The target is the protein AMN1 homolog from Osteoglossocephalai.

Target sequence: MATIDSLMSLCAFSVAQRAEKYEDIRMLPASVKDRLLRIMTSYGTVTDSNISQLVHSGTHTLDLQNCKISDSALKQINSLHLRTILLRGCAEITSEGLEVLAPRCPYLQVVDLTGCTAVTDSGIQALARHCKCLEVISLRGCSALSDKALLELGGNCKMLHSIYFSGTEVTDQGVIGLATGVCSCSLKELQMVRCRNLTDLAVTAVLTNCANIRIFNFHGCPLITDKSREALQNLIGPNKIQQVSWTVY

Starting minibinder sequence: GLPGETPDQNDARLVRDITKFMTKYQAHIDSPPGLSPAIEDALIRELWQIFKNSGLKMSEDDFVARFQ

Here is the predicted structure of the unmutated complex.
Amino acid sequence: MATIDSLMSLCAFSVAQRAEKYEDIRMLPASVKDRLLRIMTSYGTVTDSNISQLVHSGTHTLDLQNCKISDSALKQINSLHLRTILLRGCAEITSEGLEVLAPRCPYLQVVDLTGCTAVTDSGIQALARHCKCLEVISLRGCSALSDKALLELGGNCKMLHSIYFSGTEVTDQGVIGLATGVCSCSLKELQMVRCRNLTDLAVTAVLTNCANIRIFNFHGCPLITDKSREALQNLIGPNKIQQVSWTVY
Amino acid sequence: GLPGETPDQNDARLVRDITKFMTKYQAHIDSPPGLSPAIEDALIRELWQIFKNSGLKMSEDDFVARFQ
């Protein structure tokens, strides 16, 4: 049944149950910390009290999906080389934590804030202004965001190629600012599913300004009409858009 | 637990011993030629002893068998 990886999993469970009491794990080699972190994240045992013992200066990927962490955990992360942070489902994260995290992790490339309903525009501003290498960001379900978040990303993140803001309150002005910003030529994937305030004008702005768009999803937007679906059909072909897809949710 | 240990003392020793074990295990992975079957078997038996000292009731042979 068990492999040597199962042996390390048993060790990780035993430590995780007791880690906040004992500081011996702080001295573990970086590769062991990386293995512990991966195991503990899969079981949701990373917390505000133990994260600082697991993260080190060489940590590149921090998957905290569905862990019960708050801004306190983010304030303890000091990993200059961090490239990926996944915070899906971490509902207690706010912009305060992101404002501390962003300047410490300027090489961030991938940020997942799916379901972080307490994150506001100021947190996204911090990420956009400090993390110039950003390539992928998910803001799905971040209901506290406005157009300012998209304007900041569009104004600062020239490497941005994939952005997801499904289920947000953004309007056409936010999408226009994103599509006409410094990322206009880098954007390849844009998903804005179930955005109740977007109209055909947002779709037009993307199709007009984002020449390299390959995946464009606006399913479930009640103010977007068949005119936009017809416009996509007219743009599929050898001279403009090579591939466009709808994703049904 | 070991004779005379409180539950807190047992937990403290278990964390300390597992931490040392994990460090040793990683050192073997990182050192050429890496883990041999003989070294791996010895490490599994060492971990069994650590857990036995903390209260595990499983026999050594049964423990080793669960890791192949």
């Amino acid at each position: 049944m068990a492999t040597i990886d199962s042996l390390m999993s048993l060790c990780a469970f035993s430590v995780a149950q007791r880690a906040e009491k004992y500081e011996d794990i702080r001295m573990l080699p970086a590769s062991v910390k990386d293995r512990l972190l991966r195991i503990m994240t899969s079981y949701g045992t990373v917390t505000d009290s133990n994260i600082s013992q697991l993260v080190h200066s060489g940590t590149h990927t921090l998957d905290l999906q569905n862990c019960k962490i708050s801004d306190s955990a983010l304030k303890q992360i000091n990993s200059l080389h961090l490239r990926t942070i996944l915070l899906r489902g971490c509902a207690e994260i706010t912009s305060e934590g992101l404002e501390v995290l962003a300047p410490r992790c300027p090489y961030l490339q991938v940020v997942d804030l799916t379901g972080c309903t307490a994150v506001t525009d100021s947190g996204i501003q911090a990420l956009a202004r400090h993390c110039k290498c950003l390539e992928v960001i998910s803001l799905r379900g971040c209901s506290a965001l406005s157009d300012k978040a998209l304007l900041e990303l569009g104004g600062n993140c020239k490497m941005l190629h994939s952005i997801y803001f499904s289920g947000t309150e953004v309007t056409d002005q936010g999408v226009i600012g994103l599509a006409t910003g410094v990322c206009s030529c880098s954007l390849k994937e844009l998903q804005m599913v179930r955005c109740r305030n977007l109209t055909d004008l947002a779709v037009t702005a993307v199709l007009t300004n984002c020449a390299n768009i390959r995946i464009f999803n606006f399913h479930g937007c009640p103010l977007i009409t068949d005119k936009s679906r017809e416009a996509l059909q007219n743009l599929i072909g050898p001279n403009k858009i090579q591939q466009v897809s709808w994703t049904v949710y | 637990g070991l004779p005379g240990e409180t539950p807190d003392q047992n937990d403290a020793r278990l964390v300390r011993d597992i931490t040392k074990f994990m460090t040793k295990y990683q050192a073997h992975i990182d050192s050429p030629p890496g883990l041999s079957p003989a070294i791996e078997d010895a490490l599994i038996r060492e971990l069994w002893q650590i857990f036995k000292n903390s209260g595990l009731k499983m026999s050594e042979d049964d423990f080793v068998a669960r890791f192949q």

Every structure and every effect on binding described here is a computed prediction, not a measurement.

## Mutant 1: M22Q

Replacing Met22 in the binder's first helix with glutamine gives a poorer predicted binder. The methionine lies against a nonpolar patch formed by target Met8, Cys11, Val32 and Leu36. The mutant cannot be placed reliably on the target, so its contacts are unknown, but a polar amide probably suits this patch less well than a thioether. The starting design remains the template, the best sequence so far and the parent of the next mutant.

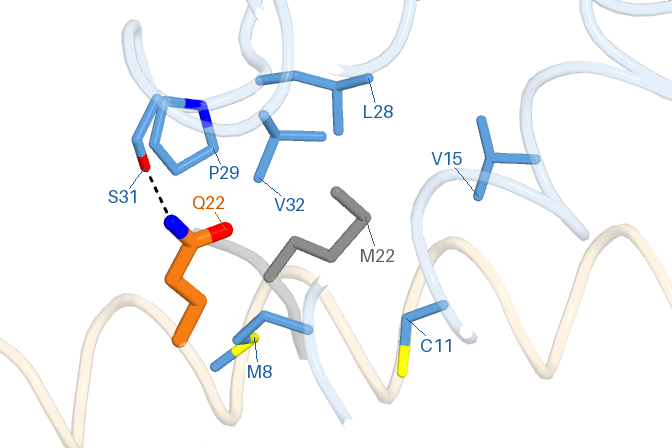
M22Q is shown with the old side chain in gray, the new one in orange, and target residues, including Met8, Cys11 and Val32, in blue. Dashes in these pictures mark polar contacts in a single prediction; the description keeps to bonds found in a majority of the models.

## Mutant 2: A12R

With A12R, also in helix 1, the design is a better predicted binder. Ala12 touches target Tyr22, whereas the longer arginine rests against target Lys21 in the same loop. These two positive side chains cannot form a salt bridge with each other, so the benefit may come from packing along their hydrocarbon stems or from attraction to nearby target Glu20 and Glu23. This mutant becomes the template.

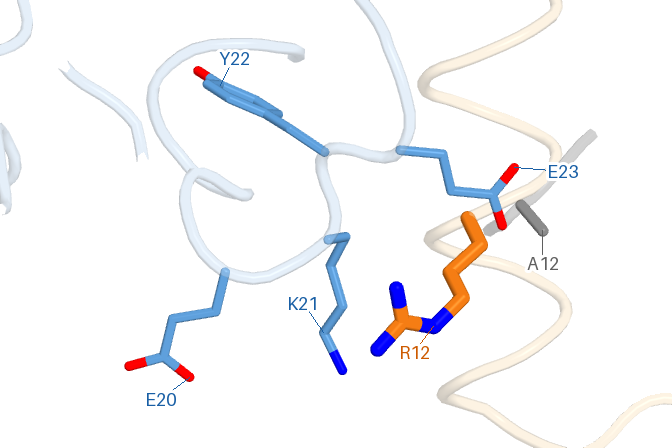
A12R is shown beside target Glu20, Lys21, Tyr22 and Glu23.

## Mutant 3: I18L

The replacement I18L, midway along helix 1, yields a better predicted binder. Both isomers contact target Cys11 and Val15, so the contacts alone do not explain the difference. Leucine branches farther from the backbone and generally favors a helix more than isoleucine does, and either property could improve the fit. Leu18 is carried forward.

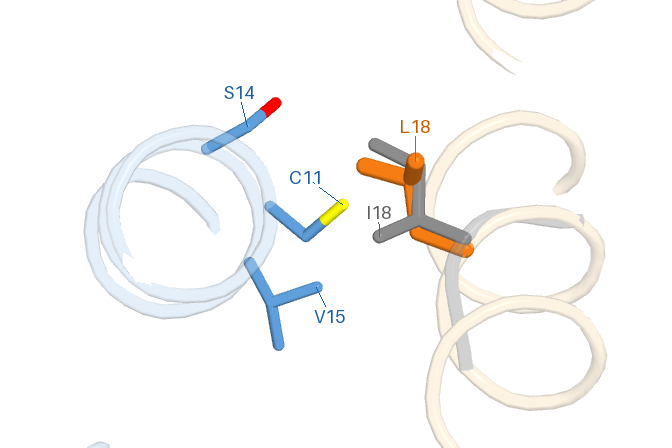
I18L is shown with target Cys11, Ser14 and Val15.

## Mutant 4: T19K

T19K, at the next position in the helix, makes a far poorer predicted binder. Thr19 sits against target Leu28. Lysine keeps that contact, reaches target Asp24 and Ile25, and forms a hydrogen bond to the Asp24 backbone. Elsewhere, however, binder Arg12 leaves target Lys21, binder Arg16 loses its salt bridge to target Glu23, and binder Met22 parts from target Val15. Making room for the long side chain appears to disturb the helix on both sides, so local gains can mislead. The template keeps Thr19.

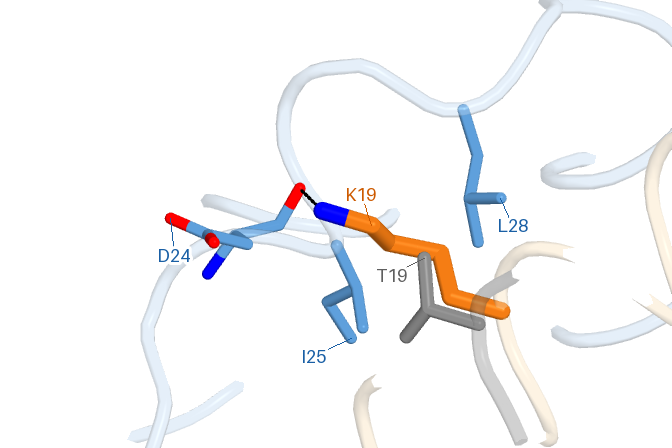
T19K is shown next to target Asp24, Ile25 and Leu28.

## Mutant 5: L18S

When serine takes the place of binder Leu18, the result is a much poorer predicted binder. Leucine fills the space against target Cys11 and Val15, which the small, polar serine hardly reaches. The salt bridge from binder Arg16 to target Glu23 also disappears. Lost hydrophobic packing is the likely cause, and Leu18 stays.

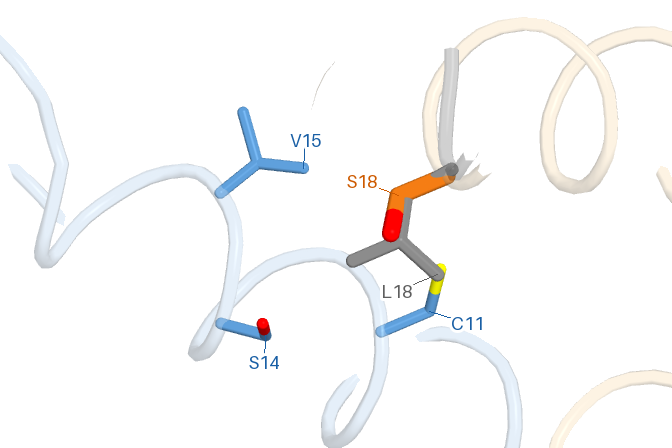
L18S is shown facing target Cys11, Ser14 and Val15.

## Mutant 6: P37D

The P37D mutant, altered in helix 2, is neither a better nor a poorer predicted binder. Proline makes no lasting contact with the target here, and the same is true of aspartate. Lying outside the interface presumably lets this position tolerate a change in both charge and backbone flexibility. The replacement is not adopted.

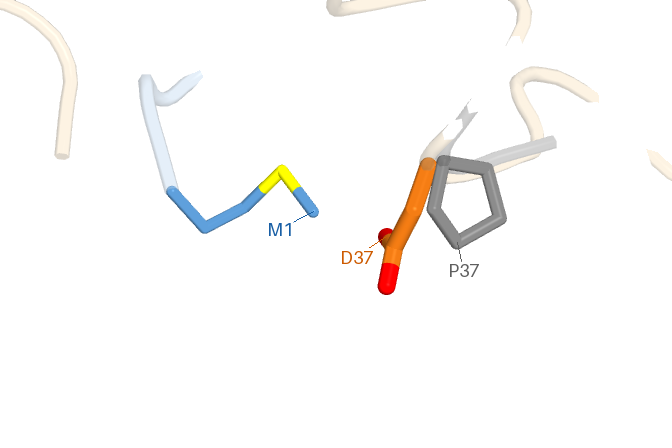
P37D is shown with target Met1.

## Mutant 7: D11N

Exchanging Asp11 in binder helix 1 for asparagine produces a far poorer predicted binder. Aspartate forms salt bridges with target Arg18 and Lys21. Asparagine, similar in shape but uncharged, hydrogen bonds to Arg18 and touches target Tyr22, yet can form neither bridge.

Other contacts rearrange as well. Binder Asp8 and Arg12 engage target Tyr22, while binder Arg16 loses target Glu23 and binder Leu18 loses target Cys11. The negative charge seems to anchor this end of the helix in a way that a neutral hydrogen bond cannot. Asp11 is retained.

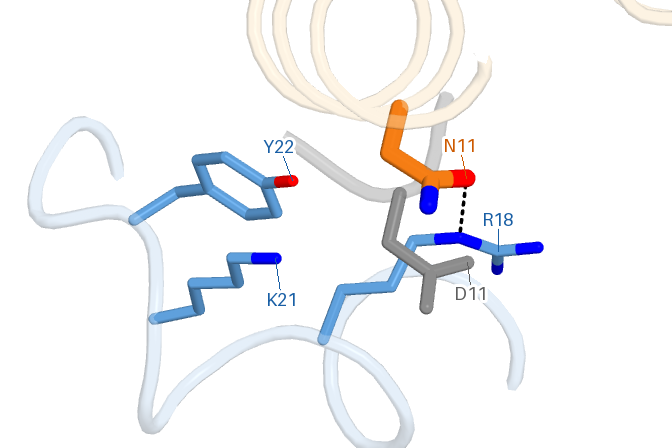
D11N is shown among target Arg18, Lys21 and Tyr22.

## Mutant 8: F21N

A far poorer predicted binder results from F21N in helix 1. In the template, the phenylalanine ring leans on Cys11 of the target helix. The modelled mutant complex is too uncertain for its contacts to be read, although it is plausible that a short polar side chain cannot stand in for a broad hydrophobic ring. Phe21 remains.

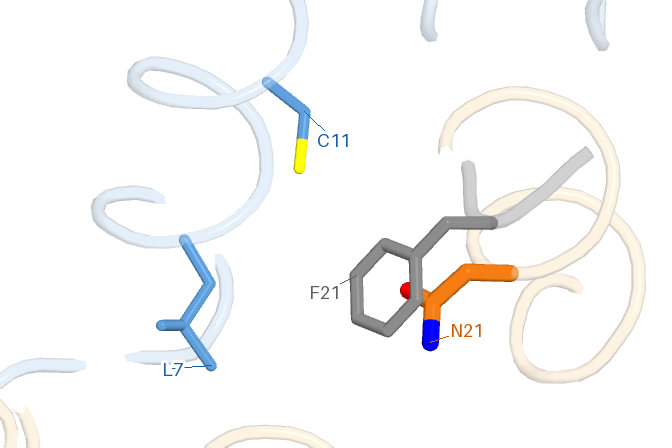
F21N is shown near target Leu7 and Cys11.

## Mutant 9: R12G

Removing the side chain of binder Arg12 with R12G leaves a poorer predicted binder. Glycine only grazes target Lys21, and the neighboring binder Asp11 loses its salt bridge to that lysine. This suggests that arginine helps hold Lys21 where Asp11 can pair with it. Glycine may also loosen the helix. The template keeps Arg12.

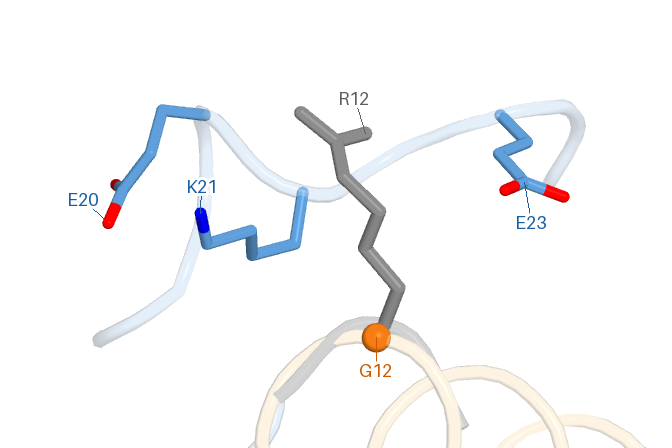
R12G is shown beside target Glu20, Lys21 and Glu23.

## Mutant 10: Y25M and L47A

Together, Y25M in helix 1 and L47A in helix 2 make a better predicted binder. Tyr25 covers target Ile4, Leu7 and Met8, while methionine keeps the last two and trades Ile4 for Cys11. At binder position 47, leucine touches target Cys11, but alanine meets target Leu7 instead.

The surrounding packing shifts too. Binder Thr23, Leu43 and Phe51 gain contacts with target Pro29, Ile4 and Cys11, respectively, and binder Ile44 loses target Leu7. Less bulk may let the target helix settle more snugly, but neither replacement can be credited alone. Both enter the template.

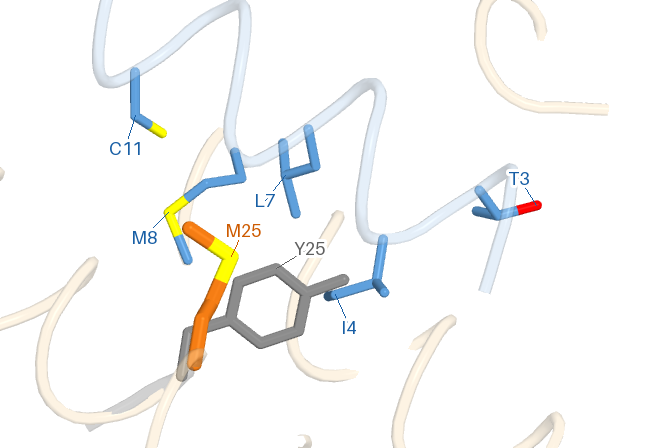
Y25M is shown with target Thr3, Ile4, Leu7, Met8 and Cys11.

## Mutant 11: L18H

With histidine in place of binder Leu18, the mutant is a far poorer predicted binder. Histidine still touches target Cys11 and adds a hydrogen bond to target Ser14, but gives up target Val15. The salt bridges from binder Asp11 to target Lys21 and from binder Arg16 to target Glu23 are lost, as is the contact of binder Phe21 with target Leu7. Taken with L18S, this implies that the site needs a nonpolar side chain that reaches Val15. The template is unchanged.

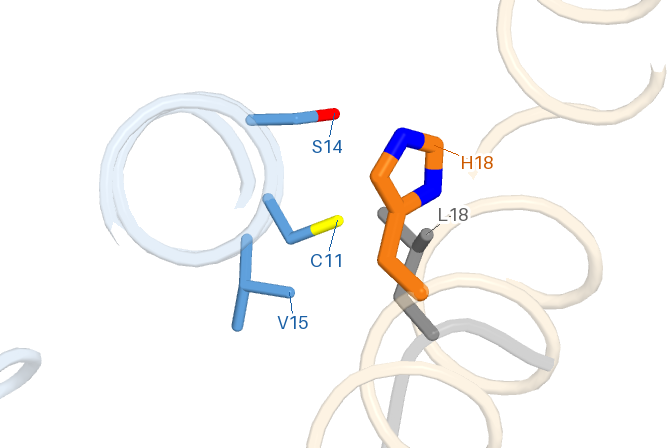
L18H is shown against target Cys11, Ser14 and Val15.

## Mutant 12: R12K and M25Y

Combining R12K with M25Y, both in helix 1, gives about as good a predicted binder as the template. Binder Lys12 preserves arginine's contact with target Lys21 and also touches target Glu23. The restored Tyr25 gives up methionine's contact with target Cys11, but lies against target Ile4 and hydrogen bonds to its backbone. Binder Ile44 and Phe63 pick up target Leu7, while binder Leu43 loses Ile4.

Tyrosine thus seems acceptable alongside binder Ala47. That hints that L47A matters in mutant 10, although the accompanying R12K prevents a clean comparison. Neither replacement is kept.

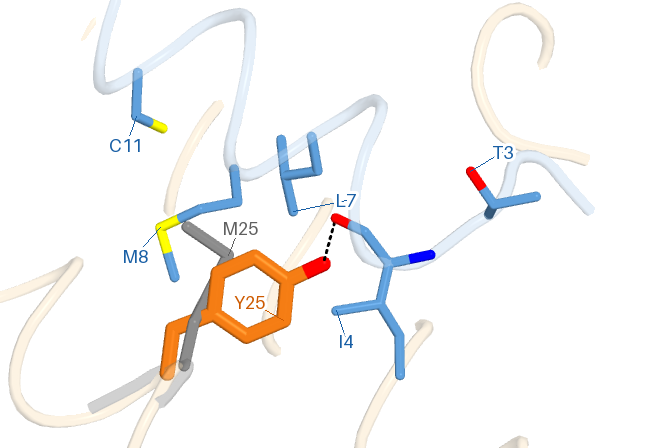
M25Y is shown with target Thr3, Ile4, Leu7, Met8 and Cys11.

## Mutant 13: R12D

Reversing the charge at binder position 12 with R12D creates a much poorer predicted binder. Unlike arginine, aspartate scarcely meets target Lys21, and binder Asp11 again loses its salt bridge to that residue. Glycine shows the same contact changes with a smaller penalty, though in an earlier template. The added cost may reflect repulsion from target Glu20 and Glu23. Arg12 stays in place.

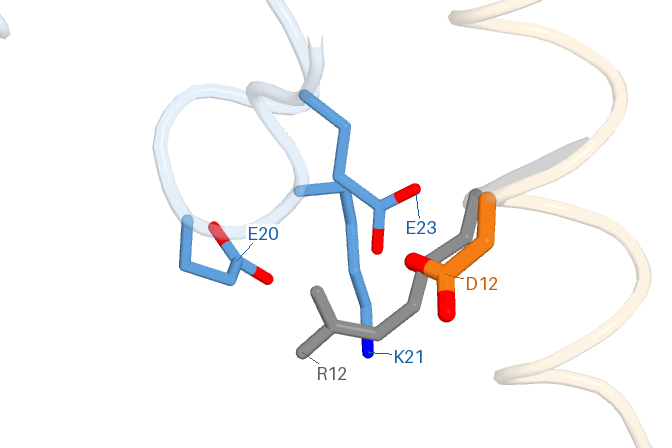
R12D is shown beside target Glu20, Lys21 and Glu23.

## Mutant 14: F63Y

As a predicted binder, the helix 3 mutant F63Y is roughly the equal of the template. Either aromatic ring rests on target Leu10, and the added hydroxyl finds no new partner on the target. The shared ring apparently does the work, and Phe63 is kept.

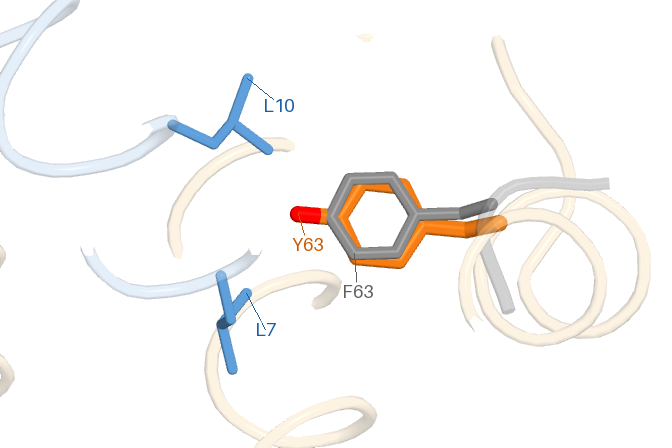
F63Y is shown near target Leu7 and Leu10.

## Mutant 15: R12K and L14F

The helix 1 replacements R12K and L14F together leave a predicted binder comparable to the template. Lysine again touches target Lys21 and Glu23. Phenylalanine keeps the contact that Leu14 makes with target Arg18 and extends to target Ser14. Both replacements may simply be tolerated, although opposing effects could also cancel. Neither is carried forward.

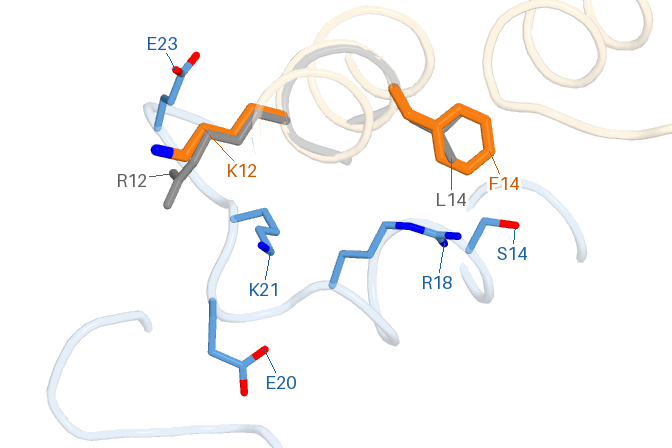
R12K and L14F are shown with target Ser14, Arg18, Glu20, Lys21 and Glu23.

## The final design and the target's preferences

The best design in the series is mutant 10, which carries A12R, I18L, Y25M and L47A. It is a far better predicted binder than the starting design, and its interface is modelled with confidence.

Final sequence: GLPGETPDQNDRRLVRDLTKFMTKMQAHIDSPPGLSPAIEDALIREAWQIFKNSGLKMSEDDFVARFQ

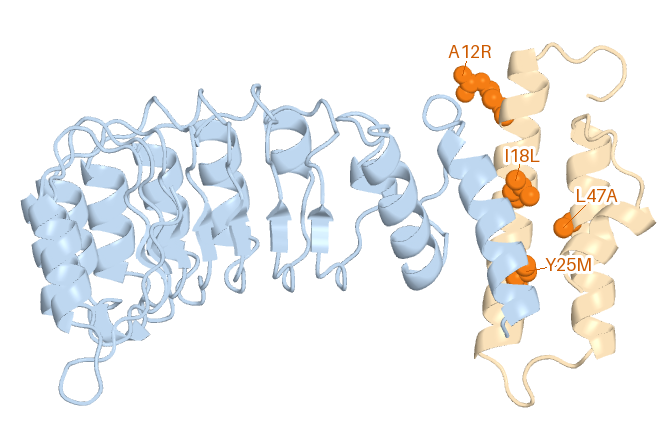
The final complex is shown with the target in pale blue, the binder in pale orange, and the side chains that differ from the start as orange spheres.

The predictions favor a hydrophobic face on binder helix 1, set against target Leu7, Met8, Cys11 and Val15. It is built from leucine at binder position 18, phenylalanine at 21 and methionine at 22, the last also reaching target Leu28 and Val32. Methionine at binder position 25 with a small alanine at 47 is favored as a pair, though tyrosine at 25 appears tolerable. Binder Phe51, Phe63 and Phe67 extend the packing around target Leu7 and Leu10, and tyrosine serves about equally well at 63.

At the charged end of the interface, the predictions favor an acidic residue at binder position 11 to pair with target Arg18 and Lys21, followed by a long, positive side chain at 12. Binder Asp8 and Arg16 add salt bridges to target Lys21 and Glu23, respectively, although neither position is varied here.

The predictions weigh against polar replacements at binder positions 18, 21 and 22, loss of the charge at 11, glycine or aspartate at 12, and lysine in place of the compact Thr19. In these models, a new hydrogen bond does not make up for disrupted hydrophobic packing or broken salt bridges.